# Minibinder substitutions against the Shiga toxin A subunit

The binder covers a patch of strands and neighboring helices on the Shiga toxin A subunit from Enterobacterales, where hydrophobic side chains lie among polar and charged ones. All structures and outcomes here are computed, and none comes from an experiment.

Target sequence, which may be one domain of the protein: MINHYVLSLALALLPFAGYTADTSGSECAARGHYAEEMLLSAITKEGVNGIERDKTIVEVLNLSLVSDALAHQFAQKDAITGKGLLLKDYFDIYHNNGAMNLTVKYTYTNVKGAKNVYIVSSILNNDECSVRFNGYLTLSREF

Starting minibinder, 63 residues: MTIDSLFLSRESFPGVALKPGDTVRIPDDDGETVEVTIDEPRANGYSVTPATDEAAEALEAAA

Modelled complex:
């Protein structure tokens, strides 16, 4: 029952729409923020477990404005996959309000000292970290 | 199908040099991800193919 309140996912601490504090790249890259939460959700579905939270290494690799071309590409894809908005609406979301493309490297370690290394791409803006999850790649997977 | 030359923009992962054979998981539908394989570098990114038949079907269904 408590798990339905997503306590393990820190639901009460999730970003709020319109909240303007702490939308810097380093804040959005931090453990427990959007980029990592989306990564952990995805790799858990792929069978990754046993991460020792205290040993996680976070490295921001890049933070740059979302270009017209990139915003359009993401908007085209998302308009087709049907979240109910038009292409122009997705483009505005991914391009305006200071939208930035954030690339973060997460290194995870388990109790045996095995390491998994991932790179995550996401979009943040002036208001929130949770604009878009762009995907991830696995550099190394030992567990 | 129009996905025989799927494209991943280099700007999707700025500062990361992907090589043929590398795999990337990109968002699909409702928070799911699909795996694509890097085929060939291009000027502005990479040509990619779905890594599995399931990934191919997921991308086709989204189109």
């Amino acid at each position: 029952m408590i798990n339905h309140y997503v306590l393990s996912l820190a639901l009460a601490l999730l970003p709020f729409a319109g909240y303007t504090a702490d939308t810097s790249g380093s804040e959005c890259a931090a453990r427990g923020h959007y980029a990592e939460e989306m990564l952990l959700s995805a790799i858990t579905k792929e069978g990754v477990n046993g991460i020792e939270r205290d040993k996680t290494i976070v490295e921001v690799l890049n933070l740059s404005l979302v270009s017209d071309a990139l915003a359009h590409q993401f908007a085209q894809k998302d308009a087709i996959t049907g979240k109910g908005l038009l292409l122009k609406d997705y483009f505005d979301i991914y391009h305006n309000n200071g939208a930035m493309n954030l690339t973060v490297k997460y290194t995870y370690t388990n109790v045996k000292g095995a390491k998994n290394v991932y790179i995550v791409s996401s979009i943040l803006n002036n208001d929130e970290c949770s604009v878009r999850f762009n995907g991830y790649l696995t550099l190394s997977r030992e567990f | 199908m129009t996905i025989d030359s799927l494209f991943l923009s280099r700007e999707s992962f700025p500062g990361v040099a992907l090589k043929p054979g590398d795999t990337v998981r990109i968002p699909d539908d409702d928070g799911e991800t699909v795996e694509v394989t890097i085929d060939e570098p291009r000027a502005n990114g990479y040509s990619v193919t779905p890594a599995t038949d399931e990934a191919a079907e997921a991308l086709e269904a989204a189109a």

At the start, a binder loop lays F13 against target I119, S121 and G135 to L137. In the same loop, E11 meets target S67, L70 and N101, S12 meets target S121, and P14 meets target N62. Binder R25 and E32 form salt bridges with target E46 and K45, respectively. Each candidate is made from the baseline, the best design so far, and compared with it.

1. E to Y at position 11 comes out behind in the prediction. The loop glutamate hydrogen-bonds to target S67, rests against target L70 and makes a backbone hydrogen bond with target N101. Tyrosine only grazes L70 and N101, and binder P27 loses its packing against target N134. The ring may be too bulky to sit where glutamate does.

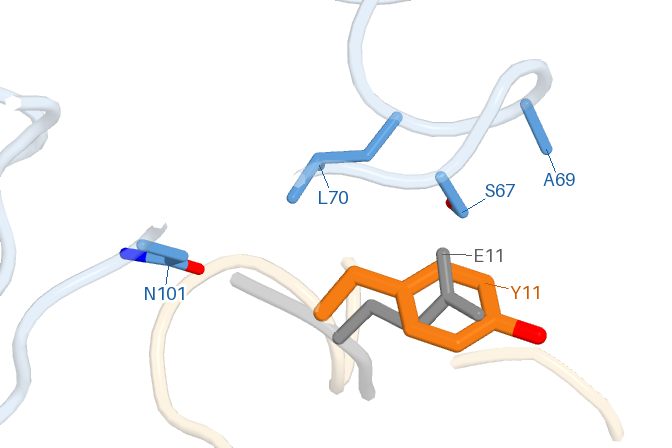
E to Y at position 11 beside target S67, A69, L70 and N101, with the old side chain gray, the new one orange and target residues blue. Here and below, any dashes link polar atoms that lie close in one sampled model; a bond that most other predictions lack is treated as absent in the text.

2. F to M at position 7, E to D at position 11 and P to I at position 14 are together computed to be unfavorable. Position 7, in the first strand, loses its backbone hydrogen bond with target Q73. Aspartate keeps the contacts with target L70 and N101 but not the bond to S67, plausibly because it is a carbon shorter. Isoleucine lies against target N62 as proline does. No single substitution can be blamed.

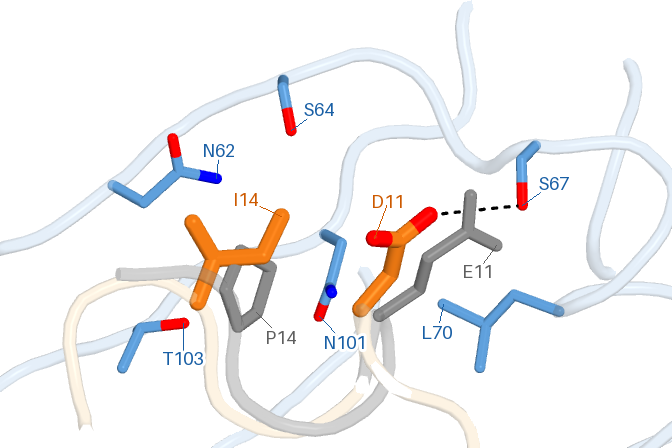
E to D at position 11 and P to I at position 14, with target N62, S67, L70 and N101.

3. With E to M at position 11, the candidate is far inferior by the score. The binder cannot be placed reliably on the target, so there are no new contacts to interpret. Methionine is about as long as glutamate but lacks the carboxylate that suits target S67, which may be part of the reason.

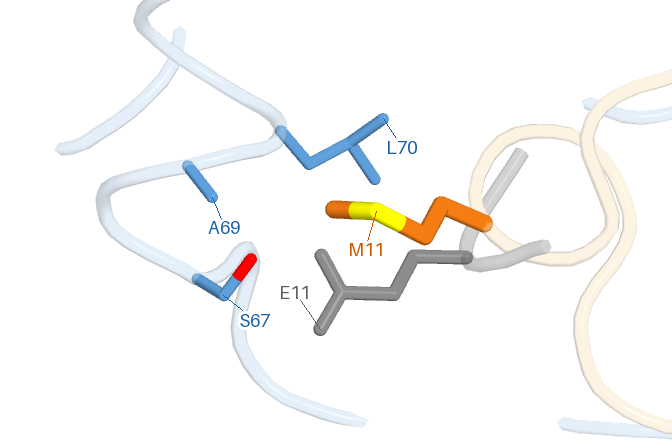
E to M at position 11, with target S67, A69 and L70.

4. E to S at position 11, L to F at position 18 and A to G at position 62, all in loops, come out behind. Serine retains the backbone bond with target N101 but gives up S67 and L70. Phenylalanine sits more fully against target L137 than leucine does, while position 62 trades a faint contact with target T81 for one with I80. The losses at position 11 may outweigh the added packing.

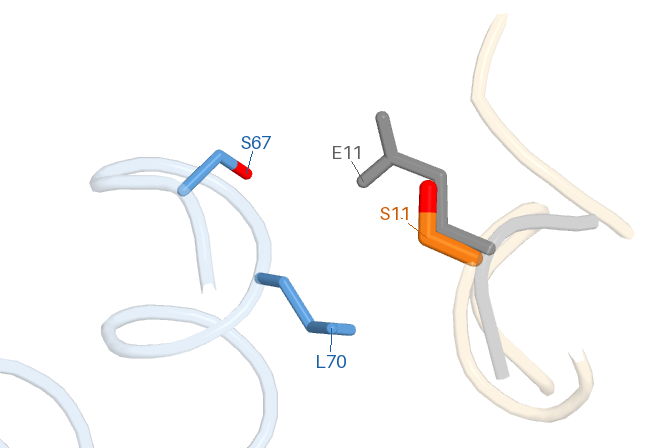
E to S at position 11, with target S67 and L70.

5. E to L at position 11 is computed to be unfavorable. Leucine makes none of glutamate's hydrogen bonds and only brushes target A69, L70 and Q73. The binder shifts, gaining contacts through L8, S12 and P14, while its R25 loses both packing and backbone pairing with target Y136. This suggests that position 11 helps set how the whole binder sits. The starting design remains the baseline.

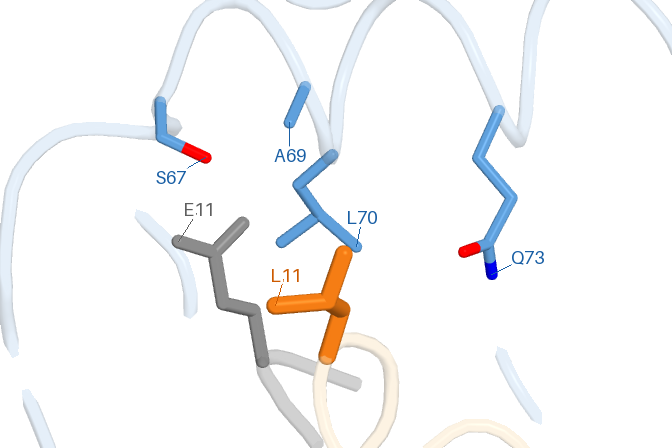
E to L at position 11, with target S67, A69, L70 and Q73.

6. P to A at position 14 comes out ahead in the prediction. Alanine keeps the packing against target N62 and adds a backbone hydrogen bond with target T103. Proline has no amide hydrogen and restricts the backbone, so alanine probably lets the loop meet this target strand more easily. The substitution is carried forward.

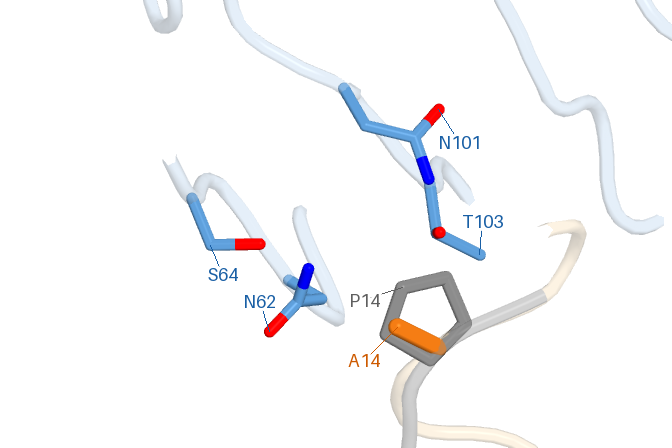
P to A at position 14, with target N62, S64, N101 and T103.

7. The candidate with D to R at position 29 and S to D at position 47 is superior by the score. The loop aspartate at 29 only skims target T81 and K83, whereas the longer arginine settles against T81. Binder T33 also gains packing with target Y136. Position 47, in the fourth strand, has no lasting target contact before or after. Arginine's reach is a plausible cause but is not tested alone, and both substitutions enter the baseline.

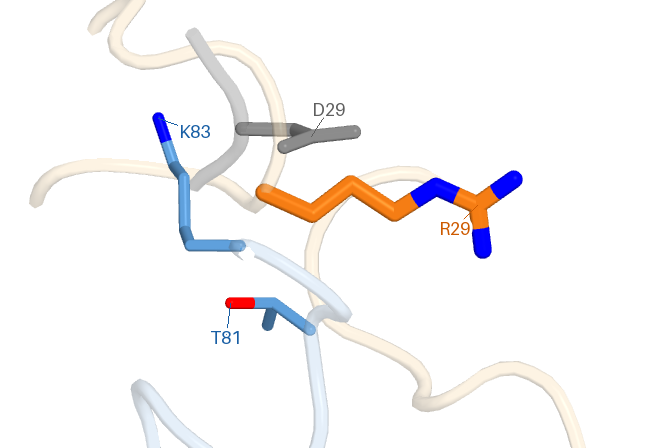
D to R at position 29, with target T81 and K83.

8. V to A at position 48 leaves the prediction about level. Neither residue at this fourth-strand position engages the target steadily, which may be why trimming it matters little, although binder F13 loses its packing with target I119. The baseline keeps valine.

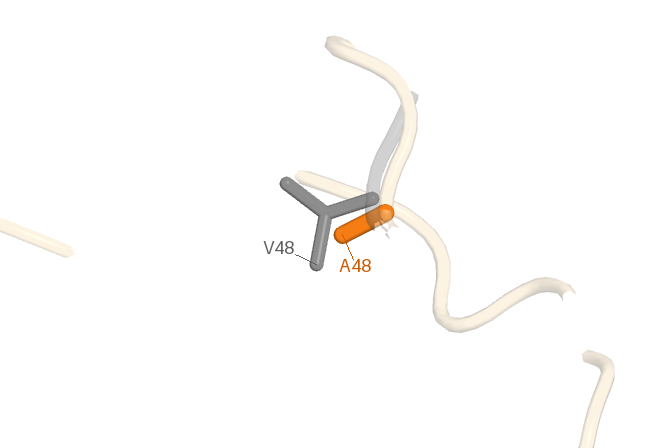
V to A at position 48, with no target residue near enough to draw.

9. A to P at position 14 with V to L at position 24 is inferior by the score. Proline lies against target N62 and N101 but lacks alanine's backbone bond with T103. Leucine, in the second strand, makes fuller contact with target L137 than valine does. Losing the T103 bond is a likely cost, in line with candidate 6, though leucine may also contribute.

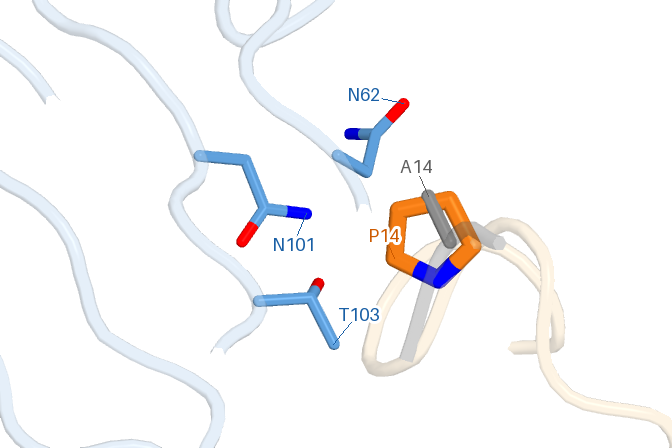
A to P at position 14, with target N62, N101 and T103.

10. E to A at position 11 and S to T at position 12 are computed to be roughly neutral as a pair. Alanine loses the bond to target S67 but preserves the L70 and N101 contacts. Threonine keeps serine's backbone bond with target S121, adds one with N101 and reaches the ring of target F74. Gains at 12 may offset a loss at 11, or the S67 bond may be dispensable here. Neither substitution is kept.

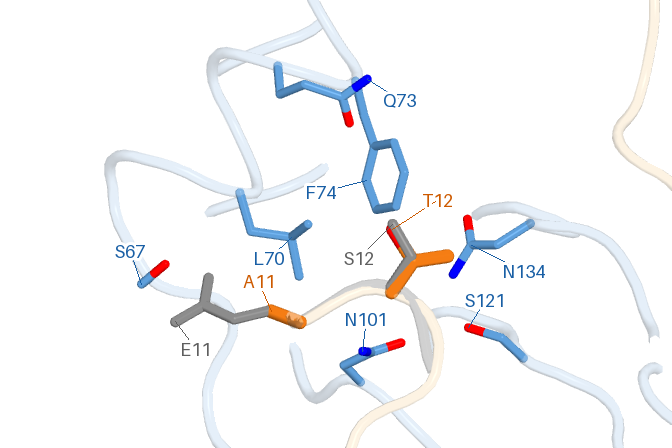
S to T at position 12 and E to A at position 11, with target S67, L70, F74, N101 and S121.

11. I to L at position 3 and E to D at position 32 come out about even with the baseline. Loop position 3 has no persistent target contact with either side chain. In the third strand, aspartate maintains the salt bridge with target K45, suggesting that charge matters more than length there. The baseline is unchanged.

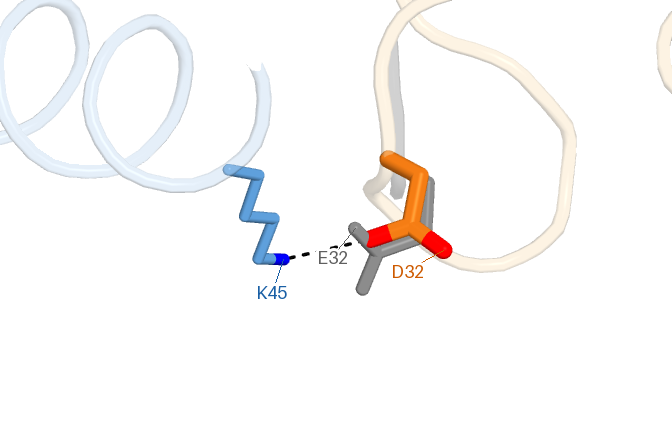
E to D at position 32, with target K45.

12. S to R at position 9, T to F at position 23 and I to Q at position 26, all in strands, fall behind in the prediction. Arginine extends along target A69, L70 and Q73, a helix that serine hardly reaches, while positions 23 and 26 stay in marginal contact. Binder F13, however, loses its packing with target G135 and L137, as does binder T33 with target Y136. The new helix contacts may not make up for this looser fit on the target strand.

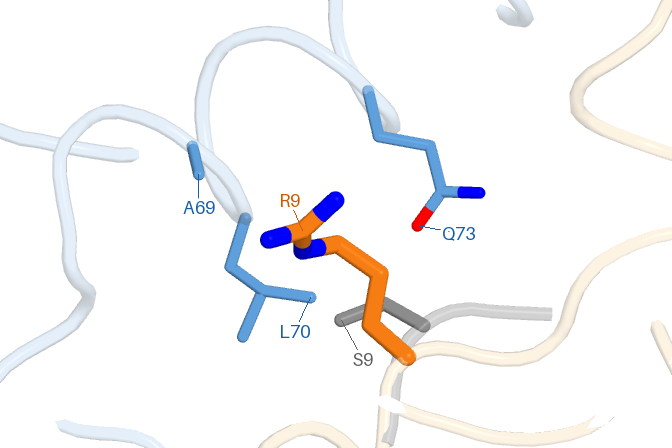
S to R at position 9, with target A69, L70 and Q73.

13. E to H at position 11 with A to L at position 14 is computed to be strongly unfavorable. The baseline's hydrogen bonds with target S67, N101 and T103 cannot be followed, because no dependable binding arrangement emerges. Bulkier residues at both sites may crowd the loop, but their effects cannot be separated.

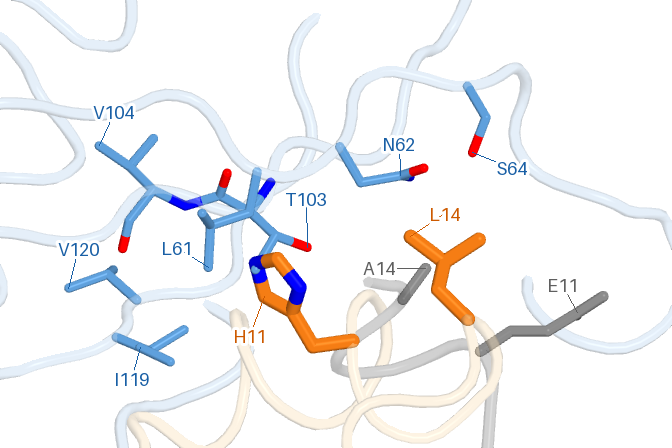
A to L at position 14 and E to H at position 11, overlaid on the baseline pose near target N62, S64, T103 and I119.

14. L to K at position 59 is inferior by the score. The leucine, in the binder's helix, lightly touches target K77, while lysine has no stable target contact. Binder E32 also loses its salt bridge with target K45, and binder T33 its packing with target Y136. Repulsion from K77 or disturbed packing within the binder could explain these wider losses.

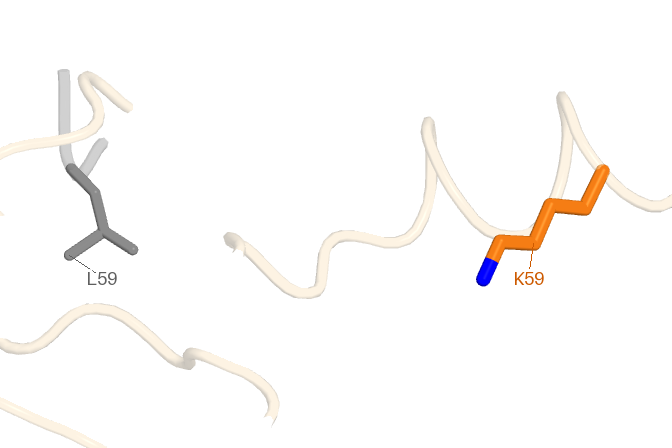
L to K at position 59, with the old binder overlaid on the new pose and no target residue near enough to draw.

15. D to T at position 4 and L to V at position 18, both in loops, come out far behind. Position 4 loses faint contacts with target Q73 and Q76. Leucine 18 rests against target L137 in this baseline, and the shorter valine scarcely reaches it. These modest changes do not fully explain so large a drop.

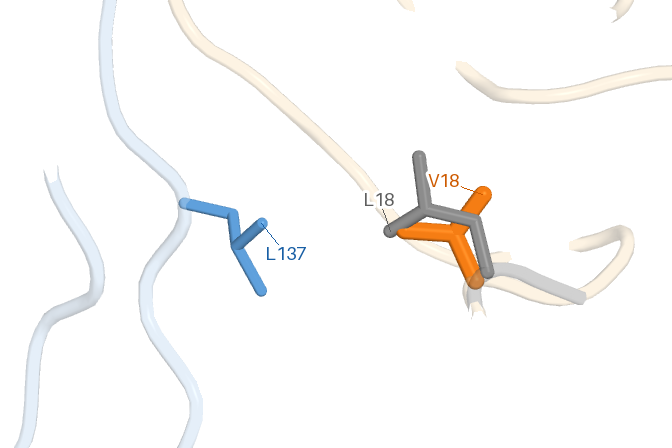
L to V at position 18, with target L137.

16. S to L at position 12, A to P at position 14 and A to P at position 61 are together computed to be favorable. Leucine nestles against target L70, F74 and N134, and its backbone bond is with target T103 where serine's is with S121. Proline 14 gives up alanine's T103 bond but lies against N62 and T103. Loop position 61, previously without lasting contact, now meets target I80. Binder F13 exchanges target G135 for V120, and binder T33 gains target A42. Added hydrophobic packing is a plausible cause, and proline 14 may be tolerated because position 12 now bonds with T103. All three substitutions are carried forward, with their separate shares unknown.

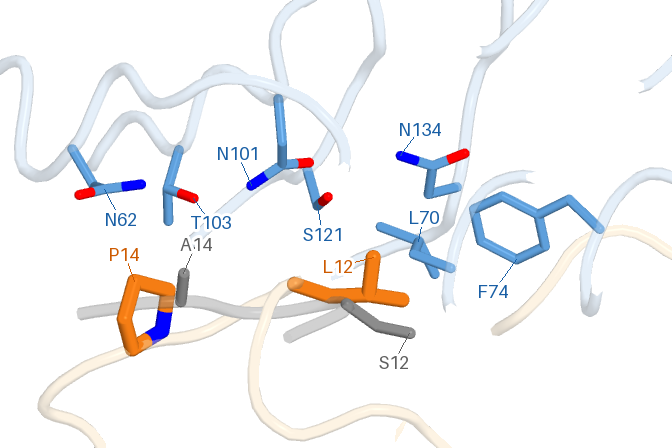
S to L at position 12 and A to P at position 14, with target N62, L70, F74, T103 and N134.

17. With F to L at position 7 and F to R at position 13, the candidate is far inferior by the score. Phenylalanine 13 fits among target I119, V120, S121, Y136 and L137, but arginine finds no steady partner. The binder adopts a different pose, in which position 7 leaves target Q73 for N134 to L137. A charged side chain probably suits this largely nonpolar patch poorly, although the change at 7 may matter too.

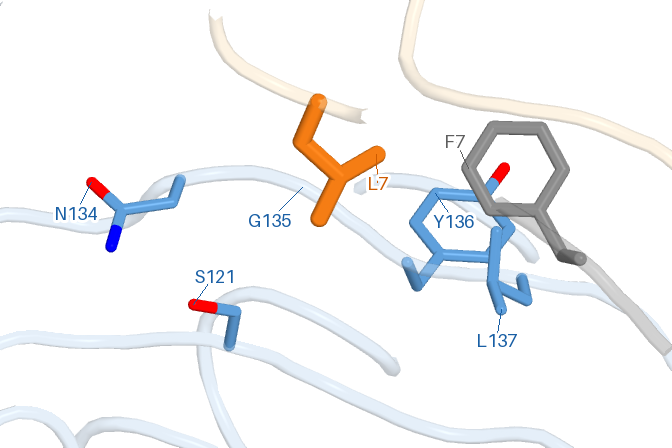
F to L at position 7, with the old binder overlaid on the new pose near target S121 and N134 to L137.

18. F to A at position 7 comes out far behind in the prediction. The backbone bond with target Q73 survives, and binder L12 trades packing with target L70 for S121. The contacts alone do not account for the size of the effect. The phenyl ring may support the binder's own fold or the nearby loop.

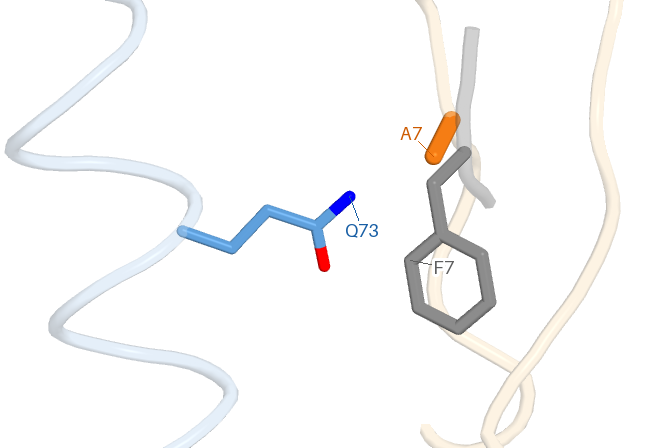
F to A at position 7, with target Q73.

19. L to N at position 12 and V to L at position 16 are computed to be very unfavorable. In the baseline, leucine 12 lies against target L70, F74 and N134, and the loop valine only grazes target I119 and L137. The candidate has no reliable placement to compare. A polar amide is probably a poor match for L70 and F74, but position 16 could share the blame.

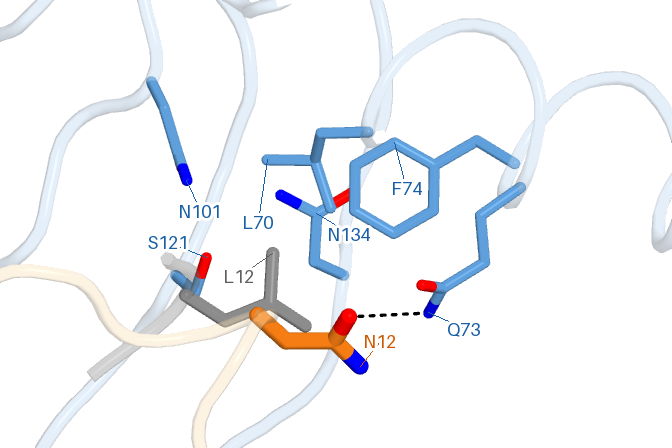
L to N at position 12, with target L70, F74, S121 and N134.

Candidate 16 is the best design overall and comes out far ahead of the start in the prediction, with a confidently modelled interface. It carries S to L at position 12, D to R at position 29, S to D at position 47 and A to P at position 61. Position 14 is back to its original proline.

Final sequence: MTIDSLFLSRELFPGVALKPGDTVRIPDRDGETVEVTIDEPRANGYDVTPATDEAAEALEPAA

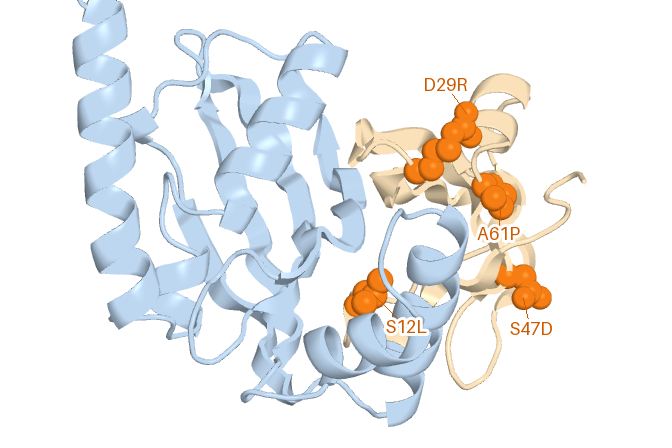
The final complex, with the target pale blue, the binder pale orange and side chains that differ from the start shown as orange spheres.

The predictions favor an interface centered on binder positions 11 to 14. Glutamate is preferred at 11, beside target S67, L70 and N101. Tyrosine, methionine and leucine each do worse there, and alanine holds level in a candidate that also has threonine at 12. Combined substitutions point to a hydrophobic leucine at 12, against target L70 and F74, and phenylalanine at 13, against target I119, Y136 and L137. Position 14 takes a compact residue: alanine with serine at 12, or proline in the final loop, both arrangements giving a backbone bond with target T103.

Around this loop, the favored design keeps phenylalanine at 7 and leucine at 59, despite their limited target contact, and leucine at 18 against target L137. Binder R25, which is never varied, pairs with target E46 and Y136, and either acidic residue at 32 serves target K45. Binder T33 adds packing with target A42 and Y136, and binder P61 with target I80. The predictions argue against trimming 7 to alanine or placing lysine at 59 and, less directly, against asparagine at 12, arginine at 13, or new contacts gained at the expense of the packing around binder F13.